# Mutating a minibinder against a Tunicatimonas nucleotidyltransferase domain protein

The target was a nucleotidyltransferase domain-containing protein from Tunicatimonas.

Target sequence: MPLTNLLTSLLQKALPQIQAIYLFGSIAQGQSTPESDVDIAILCPERLEPLHRWNLAQQLARELHRDVDLIDLQQASTVMRFQVVSTSERIYTQDENKMAWWELQVYQLYLTLNDDRKPILDEIKKTGTIYGR

Starting binder sequence: SKPMAREGRRIMKRYFVKMMGGTPEEFERLFAENVGDPDSLDAVMEFIKKFLPMLRAHLRANQ

Co-folded model of the target and the binder:
């Protein structure tokens, strides 16, 4: 079974109201190795509880035989949402129109931040904080 | 709705100009070629779905 089909099946079973699944990072860019993590971002109507997200990531890691990084897009920063949307492969959506509109809103928000805060945004991409400097 | 169609067009145009190096005139030609009724949300949504992959391809090529 292809990685994307297995991933989609597991996530839809675990999260029946899942709205979108993105595969990003090295595996989405065709640069993965057997040692590469699987970078997954998901969108649900509600935020995932931290323990639930961790347990789901561990389940996925067992099924995929790889380390998994699972990002909850409801809790992600605008910079992280932009990174996912602009560089990833969307392998599943519940509603193509709703997700296209959602992605466009992410681009709009990022554009607003980029105009006035580009140096700060570049630092966040590198470190994940603005106060670590 | 008509306000949403206008908002979608506006966002795409701003991004095309500010982040993709395009001109307003180039965007309006592209939009007119792809959207017959600019006030139809359905028509604008179909164009958004074409625009987003094009935007992603541009961003990847300019990393």
């Amino acid at each position: 079974m292809p990685l994307t089909n297995l991933l989609t099946s597991l996530l839809q079973k675990a999260l029946p109201q899942i709205q979108a699944i993105y595969l990003f990072g090295s595996i989405a860019q065709g640069q993965s190795t057997p040692e590469s993590d699987v970078d997954i971002a998901i969108l649900c109507p509600e935020r995932l509880e931290p323990l639930h997200r961790w347990n789901l990531a561990q389940q996925l890691a067992r099924e995929l035989h790889r380390d998994v990084d699972l990002i909850d897009l409801q809790q992600a920063s605008t910079v992280m949402r932009f990174q996912v949307v602009s560089t990833s492969e969307r392998i599943y959506t519940q509603d193509e129109n709703k997700m296209a509109w959602w992605e466009l809103q992410v681009y709009q928000l990022y554009l607003t931040l980029n105009d006035d805060r580009k140096p700060i945004l570049d630092e966040i991409k590198k470190t994940g904080t603005i106060y670590g400097r | 709705s008509k306000p949403m169609a206008r908002e979608g067009r506006r966002i795409m145009k701003r991004y095309f100009v500010k982040m993709m190096g395009g001109t307003p005139e180039e965007f309006e030609r592209l939009f007119a070629e792809n959207v017959g009724d600019p006030d139809s949300l359905d028509a604008v949504m179909e164009f958004i779905k074409k625009f987003l992959p094009m935007l992603r391809a541009h961003l990847r090529a300019n990393q």

All structures and binding changes described here were computed, and none was measured.

## 1. Candidate E7N

The binder's E7, in helix 1, rested against the target's W101 and was mutated to asparagine. The predicted outcome for engagement of the target was a large loss, so the starting design remained the baseline.

N7 only grazed the target's W101, Q105 and Q108, and the binder's Y15 replaced L59 against target F82. Asparagine is shorter than glutamate and uncharged. The missing charge may have mattered, although E7 had formed no salt bridge with the target.

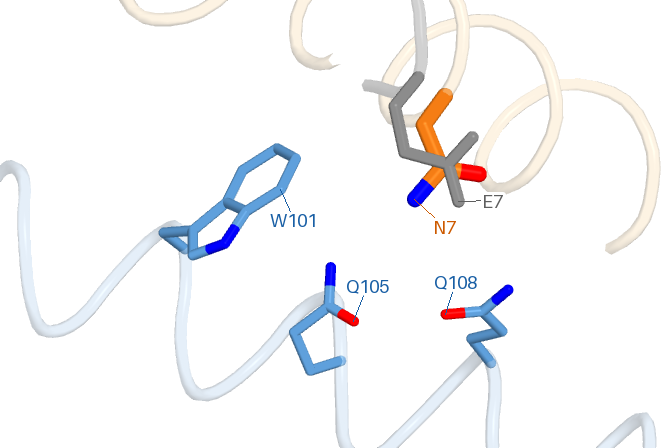
E7N, with the old side chain in gray, the new one in orange, and target residues W101, Q105 and Q108 in blue. Here and below, any dashes link polar atoms that lie close in one sampled model; the description keeps to bonds found in a majority of the models.

## 2. Candidate I11V

I11V trimmed a carbon from a helix 1 side chain that lay against the target's L104 and Q108. Relative to the baseline, it made the design a poorer binder in the prediction and was dropped.

V11 touched the same residues. The smaller side chain probably filled the space less completely, burying less nonpolar surface.

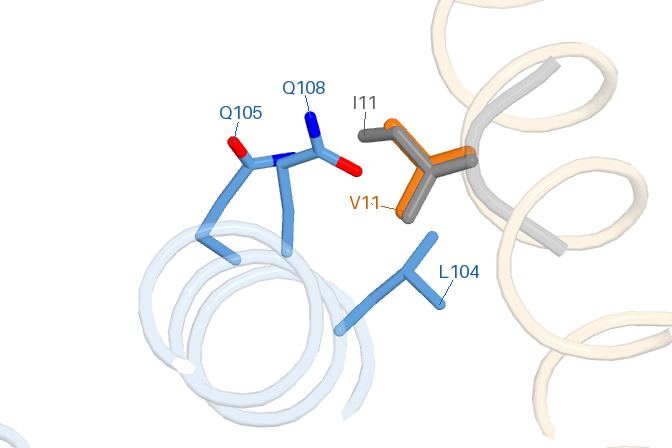
I11V beside target residues L104, Q105 and Q108.

## 3. Candidate D39E

D39E lengthened an acidic residue in a binder loop that had no lasting contact with the target. The mutation left predicted affinity about where it was and was not kept.

E39 made no lasting contact either. Keeping the same charge away from the interface presumably changed little for the target.

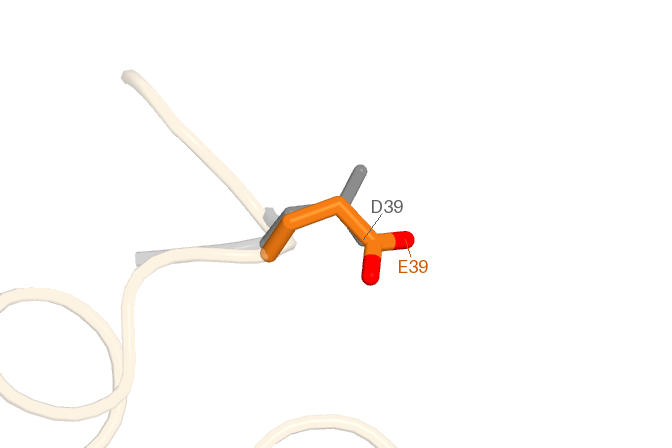
D39E, with no target residue near enough to draw.

## 4. Candidate P53A

The binder's P53, in helix 3, had no stable partner on the target and was replaced with alanine. With this mutation, the binder was expected to bind more strongly, and it became the baseline.

A53 also stayed off the target, while the binder's K49 gained packing against target N97 and its L59 left target F82. Proline lacks the backbone NH used in helical hydrogen bonds, so alanine may have helped indirectly by making helix 3 more regular.

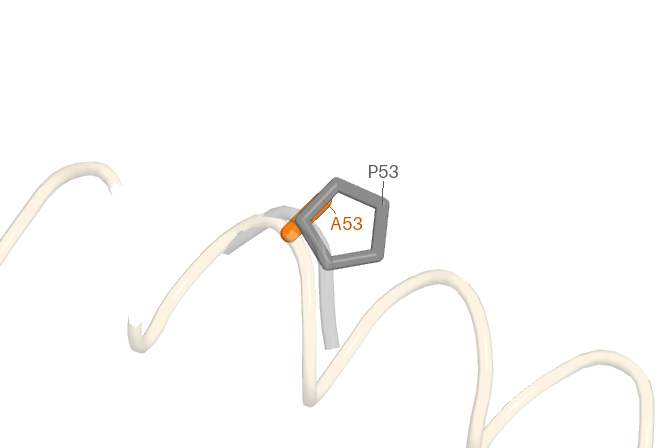
P53A, with no target residue within drawing range.

## 5. Candidate L52M

L52M put methionine where a helix 3 leucine nestled among the target's A100, L104 and Y107. The computed call was that binding was sharply down, and leucine stayed.

M52 kept the target's L104 and Y107 but traded A100 for E103. The binder's K49 lost its packing against target N97, and its R56 came near the like-charged target R90. A longer, unbranched chain probably fitted this nonpolar patch less snugly.

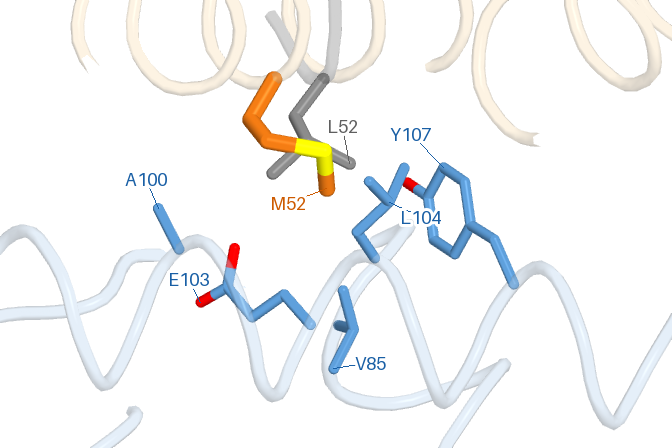
L52M among target residues V85, A100, E103, L104 and Y107.

## 6. Candidate M19I

The binder's M19, in helix 1, touched the target's Y110 and L111 and was changed to isoleucine. The modelled outcome was essentially no change, so the baseline stood.

I19 reached only L111. Among other shifts, the binder's Y15 and R56 gained hydrogen bonds to the target backbone at Y107 and S88, respectively, while R56 lost its salt bridge to target E103. Gains and losses may have cancelled.

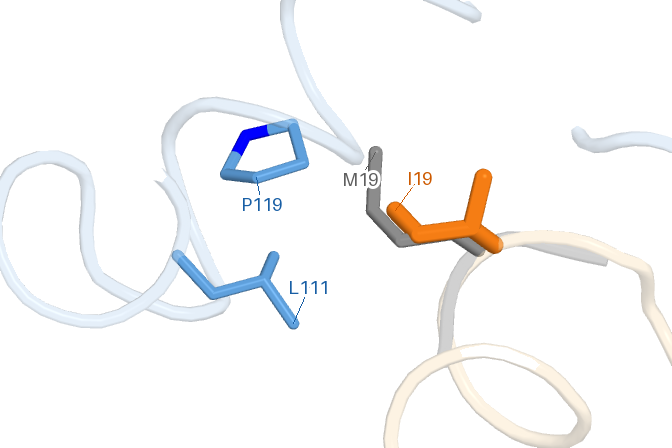
M19I near target residues L111 and P119, with the old binder laid onto the new pose.

## 7. Candidate I48L

I48L moved the branch point of a helix 3 side chain seated against the target's A100, W101 and L104. Compared with the baseline, this made a far poorer predicted binder, which was discarded.

L48 kept those partners, but the binder's K49 lost packing against target E96 and N97, and its L52 lost target L104. Shape seemed to matter here: an isomer of equal size may have displaced its neighbors.

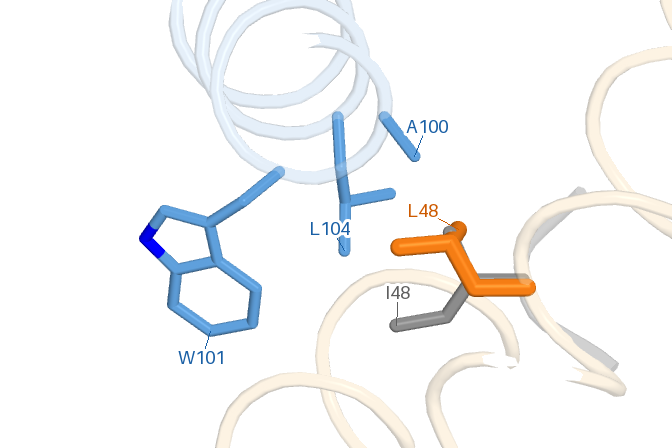
I48L against target residues A100, W101 and L104.

## 8. Candidate E7D

E7D shortened the binder's glutamate beside target W101 while preserving its charge. Computed affinity stayed roughly as it was, and E7 was retained.

D7 only brushed W101. Since asparagine had also loosened this contact but fared far worse, negative charge seemed more important than packing here. The contacts did not reveal why, and the two mutations were made on different baselines.

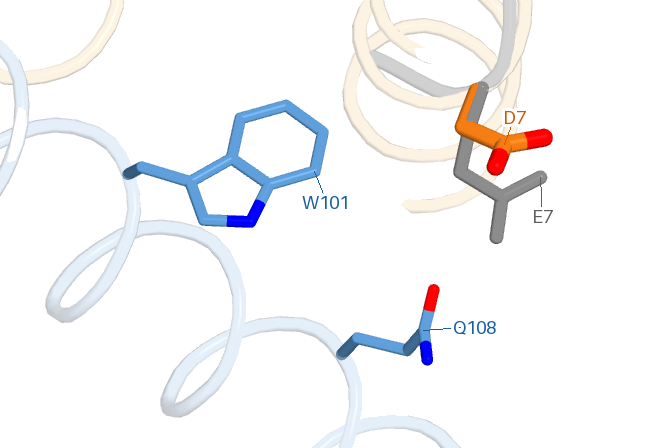
E7D beside target residues W101 and Q108.

## 9. Candidate L55Y

The binder's L55, in helix 3, leaned on the target's Y107 and was mutated to tyrosine. So changed, the binder was predicted to bind much less strongly, and the mutation was rejected.

The candidate could not be placed reliably on the target, leaving its contacts unknown. One possibility was that the rigid ring needed more room than the site offered.

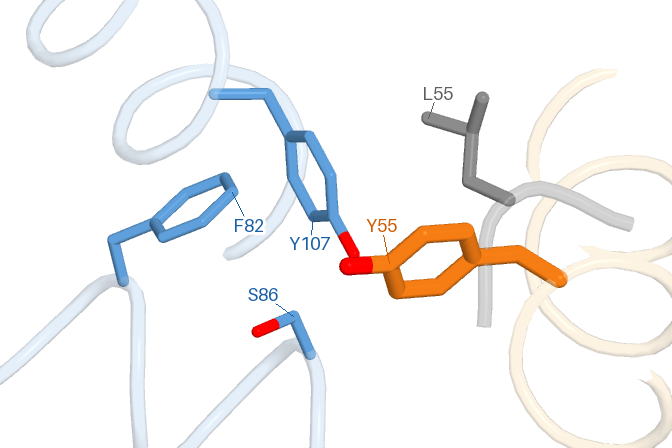
L55Y laid onto the earlier design's pose, with target residues F82, S86 and Y107.

## 10. Candidate K49Y

K49Y replaced a helix 3 lysine that lay along the target's E96 and N97 and hydrogen-bonded to N97. Here the prediction put binding far down, and the baseline held.

No trustworthy arrangement of the complex emerged, so any explanation was tentative. A flexible, positive side chain plausibly suited this polar, acidic spot better than a bulky neutral ring.

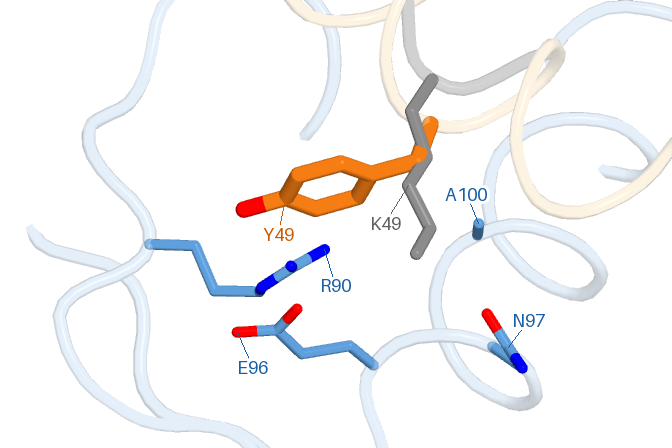
K49Y with target residues R90, E96, N97 and A100.

## 11. Candidate Y15L

The binder's Y15, in helix 1, sat against the target's Y107 and was exchanged for leucine. The predicted outcome for target engagement was an improvement, and Y15L joined P53A in the baseline.

L15 touched both Y107 and L111 of the target. The binder's M19 gained target F82 and Y107, and its R14 hydrogen-bonded to target T112, although its M12 and K49 lost some packing. The smaller, wholly nonpolar side chain may have let helix 1 settle more comfortably on this surface.

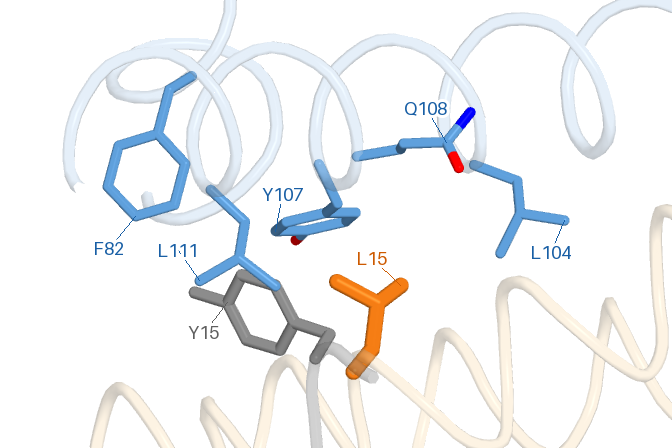
Y15L among target residues F82, L104, Y107, Q108 and L111.

## 12. Candidate L52Y

L52Y introduced a ring where the binder's leucine met target A100, L104 and Y107. Relative to the baseline, the candidate was modelled as a much poorer binder and was set aside.

Y52 hydrogen-bonded to the backbone of target V85 and lay against E103 and Y107, giving up A100 and L104. Like methionine, it had shifted from A100 toward E103, suggesting that a new hydrogen bond could not repay the loss of leucine's fit.

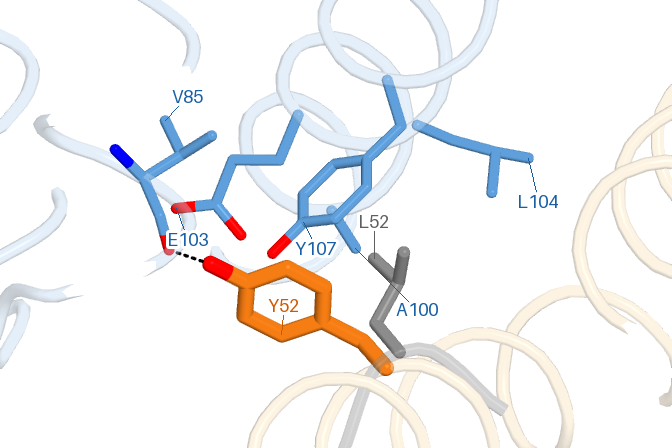
L52Y among target residues V85, A100, E103, L104 and Y107.

## 13. Candidate E46Q

E46Q neutralized a helix 3 glutamate that only skimmed the target's N97. It left predicted affinity much the same and was not carried forward.

Q46 touched N97 just as lightly. The binder's R10 gained a hydrogen bond to target Q108, and its K49 shifted its packing from target A100 to E96 and N97. Charge at this peripheral position apparently counted for little.

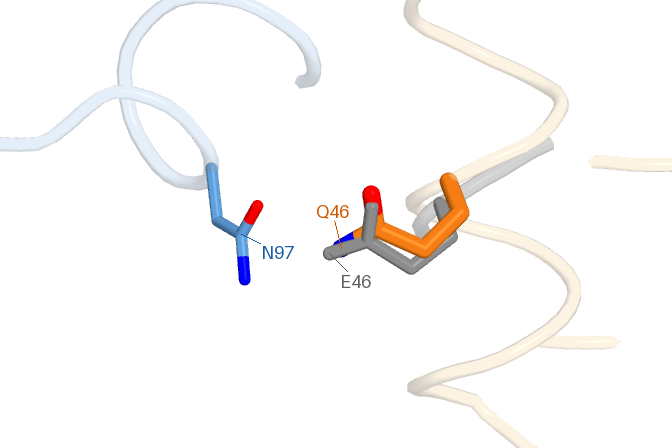
E46Q near target residue N97.

## 14. Candidate L59T

The binder's L59, late in helix 3, contacted target F82 in this baseline and was replaced by the smaller, polar threonine. With L59T, the binder was expected to bind about as strongly, so the baseline was unchanged.

T59 met target S86 instead, and the binder's M12 regained target L104. The contact between position 59 and F82 appeared dispensable.

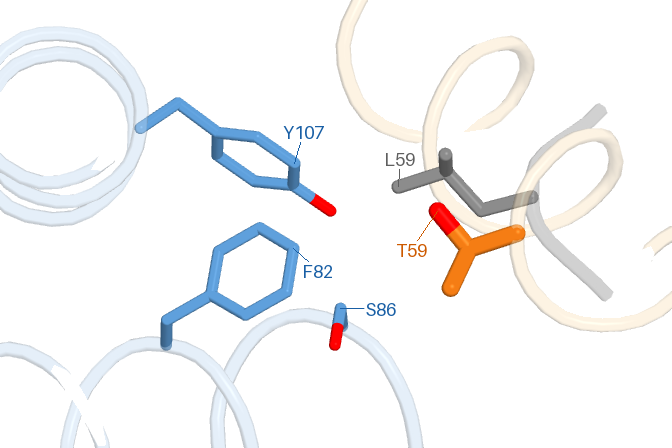
L59T beside target residues F82, S86 and Y107.

## 15. Candidate I11Y

I11Y enlarged the binder side chain lying against target L104 and Q108. The computed call was that binding was flat, and isoleucine remained.

Y11 kept both partners, while the binder's R56 formed a salt bridge with target E103 and its M19 lost target Y107. Taken with I11V, this suggested that the position needed enough bulk and had room for more.

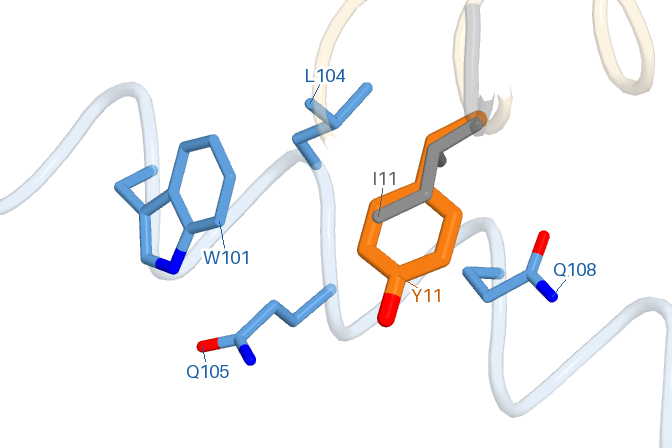
I11Y with target residues W101, L104, Q105 and Q108.

## 16. Candidate G8M

G8M added a long side chain where a helix 1 glycine scarcely reached the target's W101 and L104. The predicted outcome was no appreciable change, and the mutation was not adopted.

M8 pressed against W101, as did the binder's I11, and its M12 and F51 gained target L104. However, the binder's E7, M45 and I48 all lost W101. Methionine seemed to redistribute packing without a net benefit.

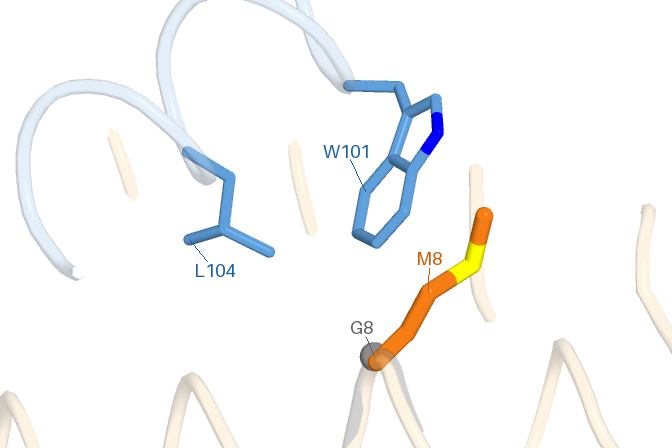
G8M beside target residues W101 and L104.

## 17. Candidate K18L

The binder's K18, in helix 1, rested on target L111 and was changed to leucine. Against the baseline, this made an equivalent binder in the prediction, and lysine stayed.

L18 also rested on L111. The binder's R10 gained a hydrogen bond to target Q108 as its R14 lost one to target T112. Lysine had probably contributed through its hydrocarbon stem, which leucine could mimic.

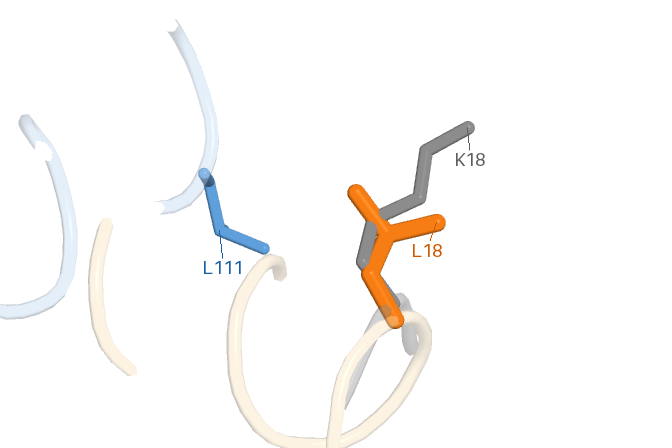
K18L against target residue L111.

## 18. Candidate L59V

L59V shortened the binder leucine next to target F82 while keeping it nonpolar. Modelled affinity was left essentially as it was, and the mutation was not kept.

V59 lay against target S86, as threonine had. Similar results for polar and nonpolar side chains of like shape suggested a tolerant position.

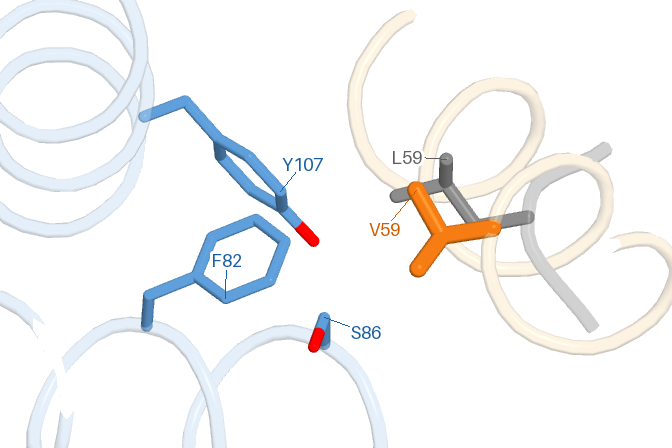
L59V beside target residues F82, S86 and Y107.

## What the target wanted from a binder

The best design carried P53A and Y15L and was predicted to bind far better than the starting design, with a confidently modelled interface.

Final binder sequence: SKPMAREGRRIMKRLFVKMMGGTPEEFERLFAENVGDPDSLDAVMEFIKKFLAMLRAHLRANQ

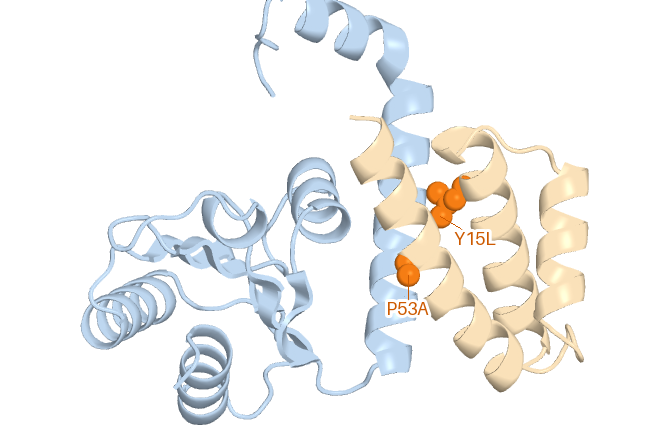
The final complex, with the target in pale blue, the binder in pale orange, and the side chains changed by Y15L and P53A as orange spheres.

The predictions favored closely fitted aliphatic side chains from binder helices 1 and 3 against the target's A100, W101, L104, Y107 and L111. In helix 3, that meant isoleucine at 48 and leucine at 52 and 55, with alanine preferred to proline at 53. In helix 1, it meant leucine rather than tyrosine at 15 and at least isoleucine's bulk at 11.

Around this core, the predictions favored an acidic residue at binder position 7 and lysine over tyrosine at 49, beside target N97. The binder's R14 made polar contacts with target T112 and D115, and its R56 with the target backbone at V85, S86 and S88, but neither was tested by mutation. Binder positions 8, 18, 19, 39, 46 and 59 accepted the replacements tried without gain.

The changes to avoid in the binder, by these predictions, were tyrosine at 49, 52 or 55, and the seemingly conservative E7N, I11V, I48L and L52M.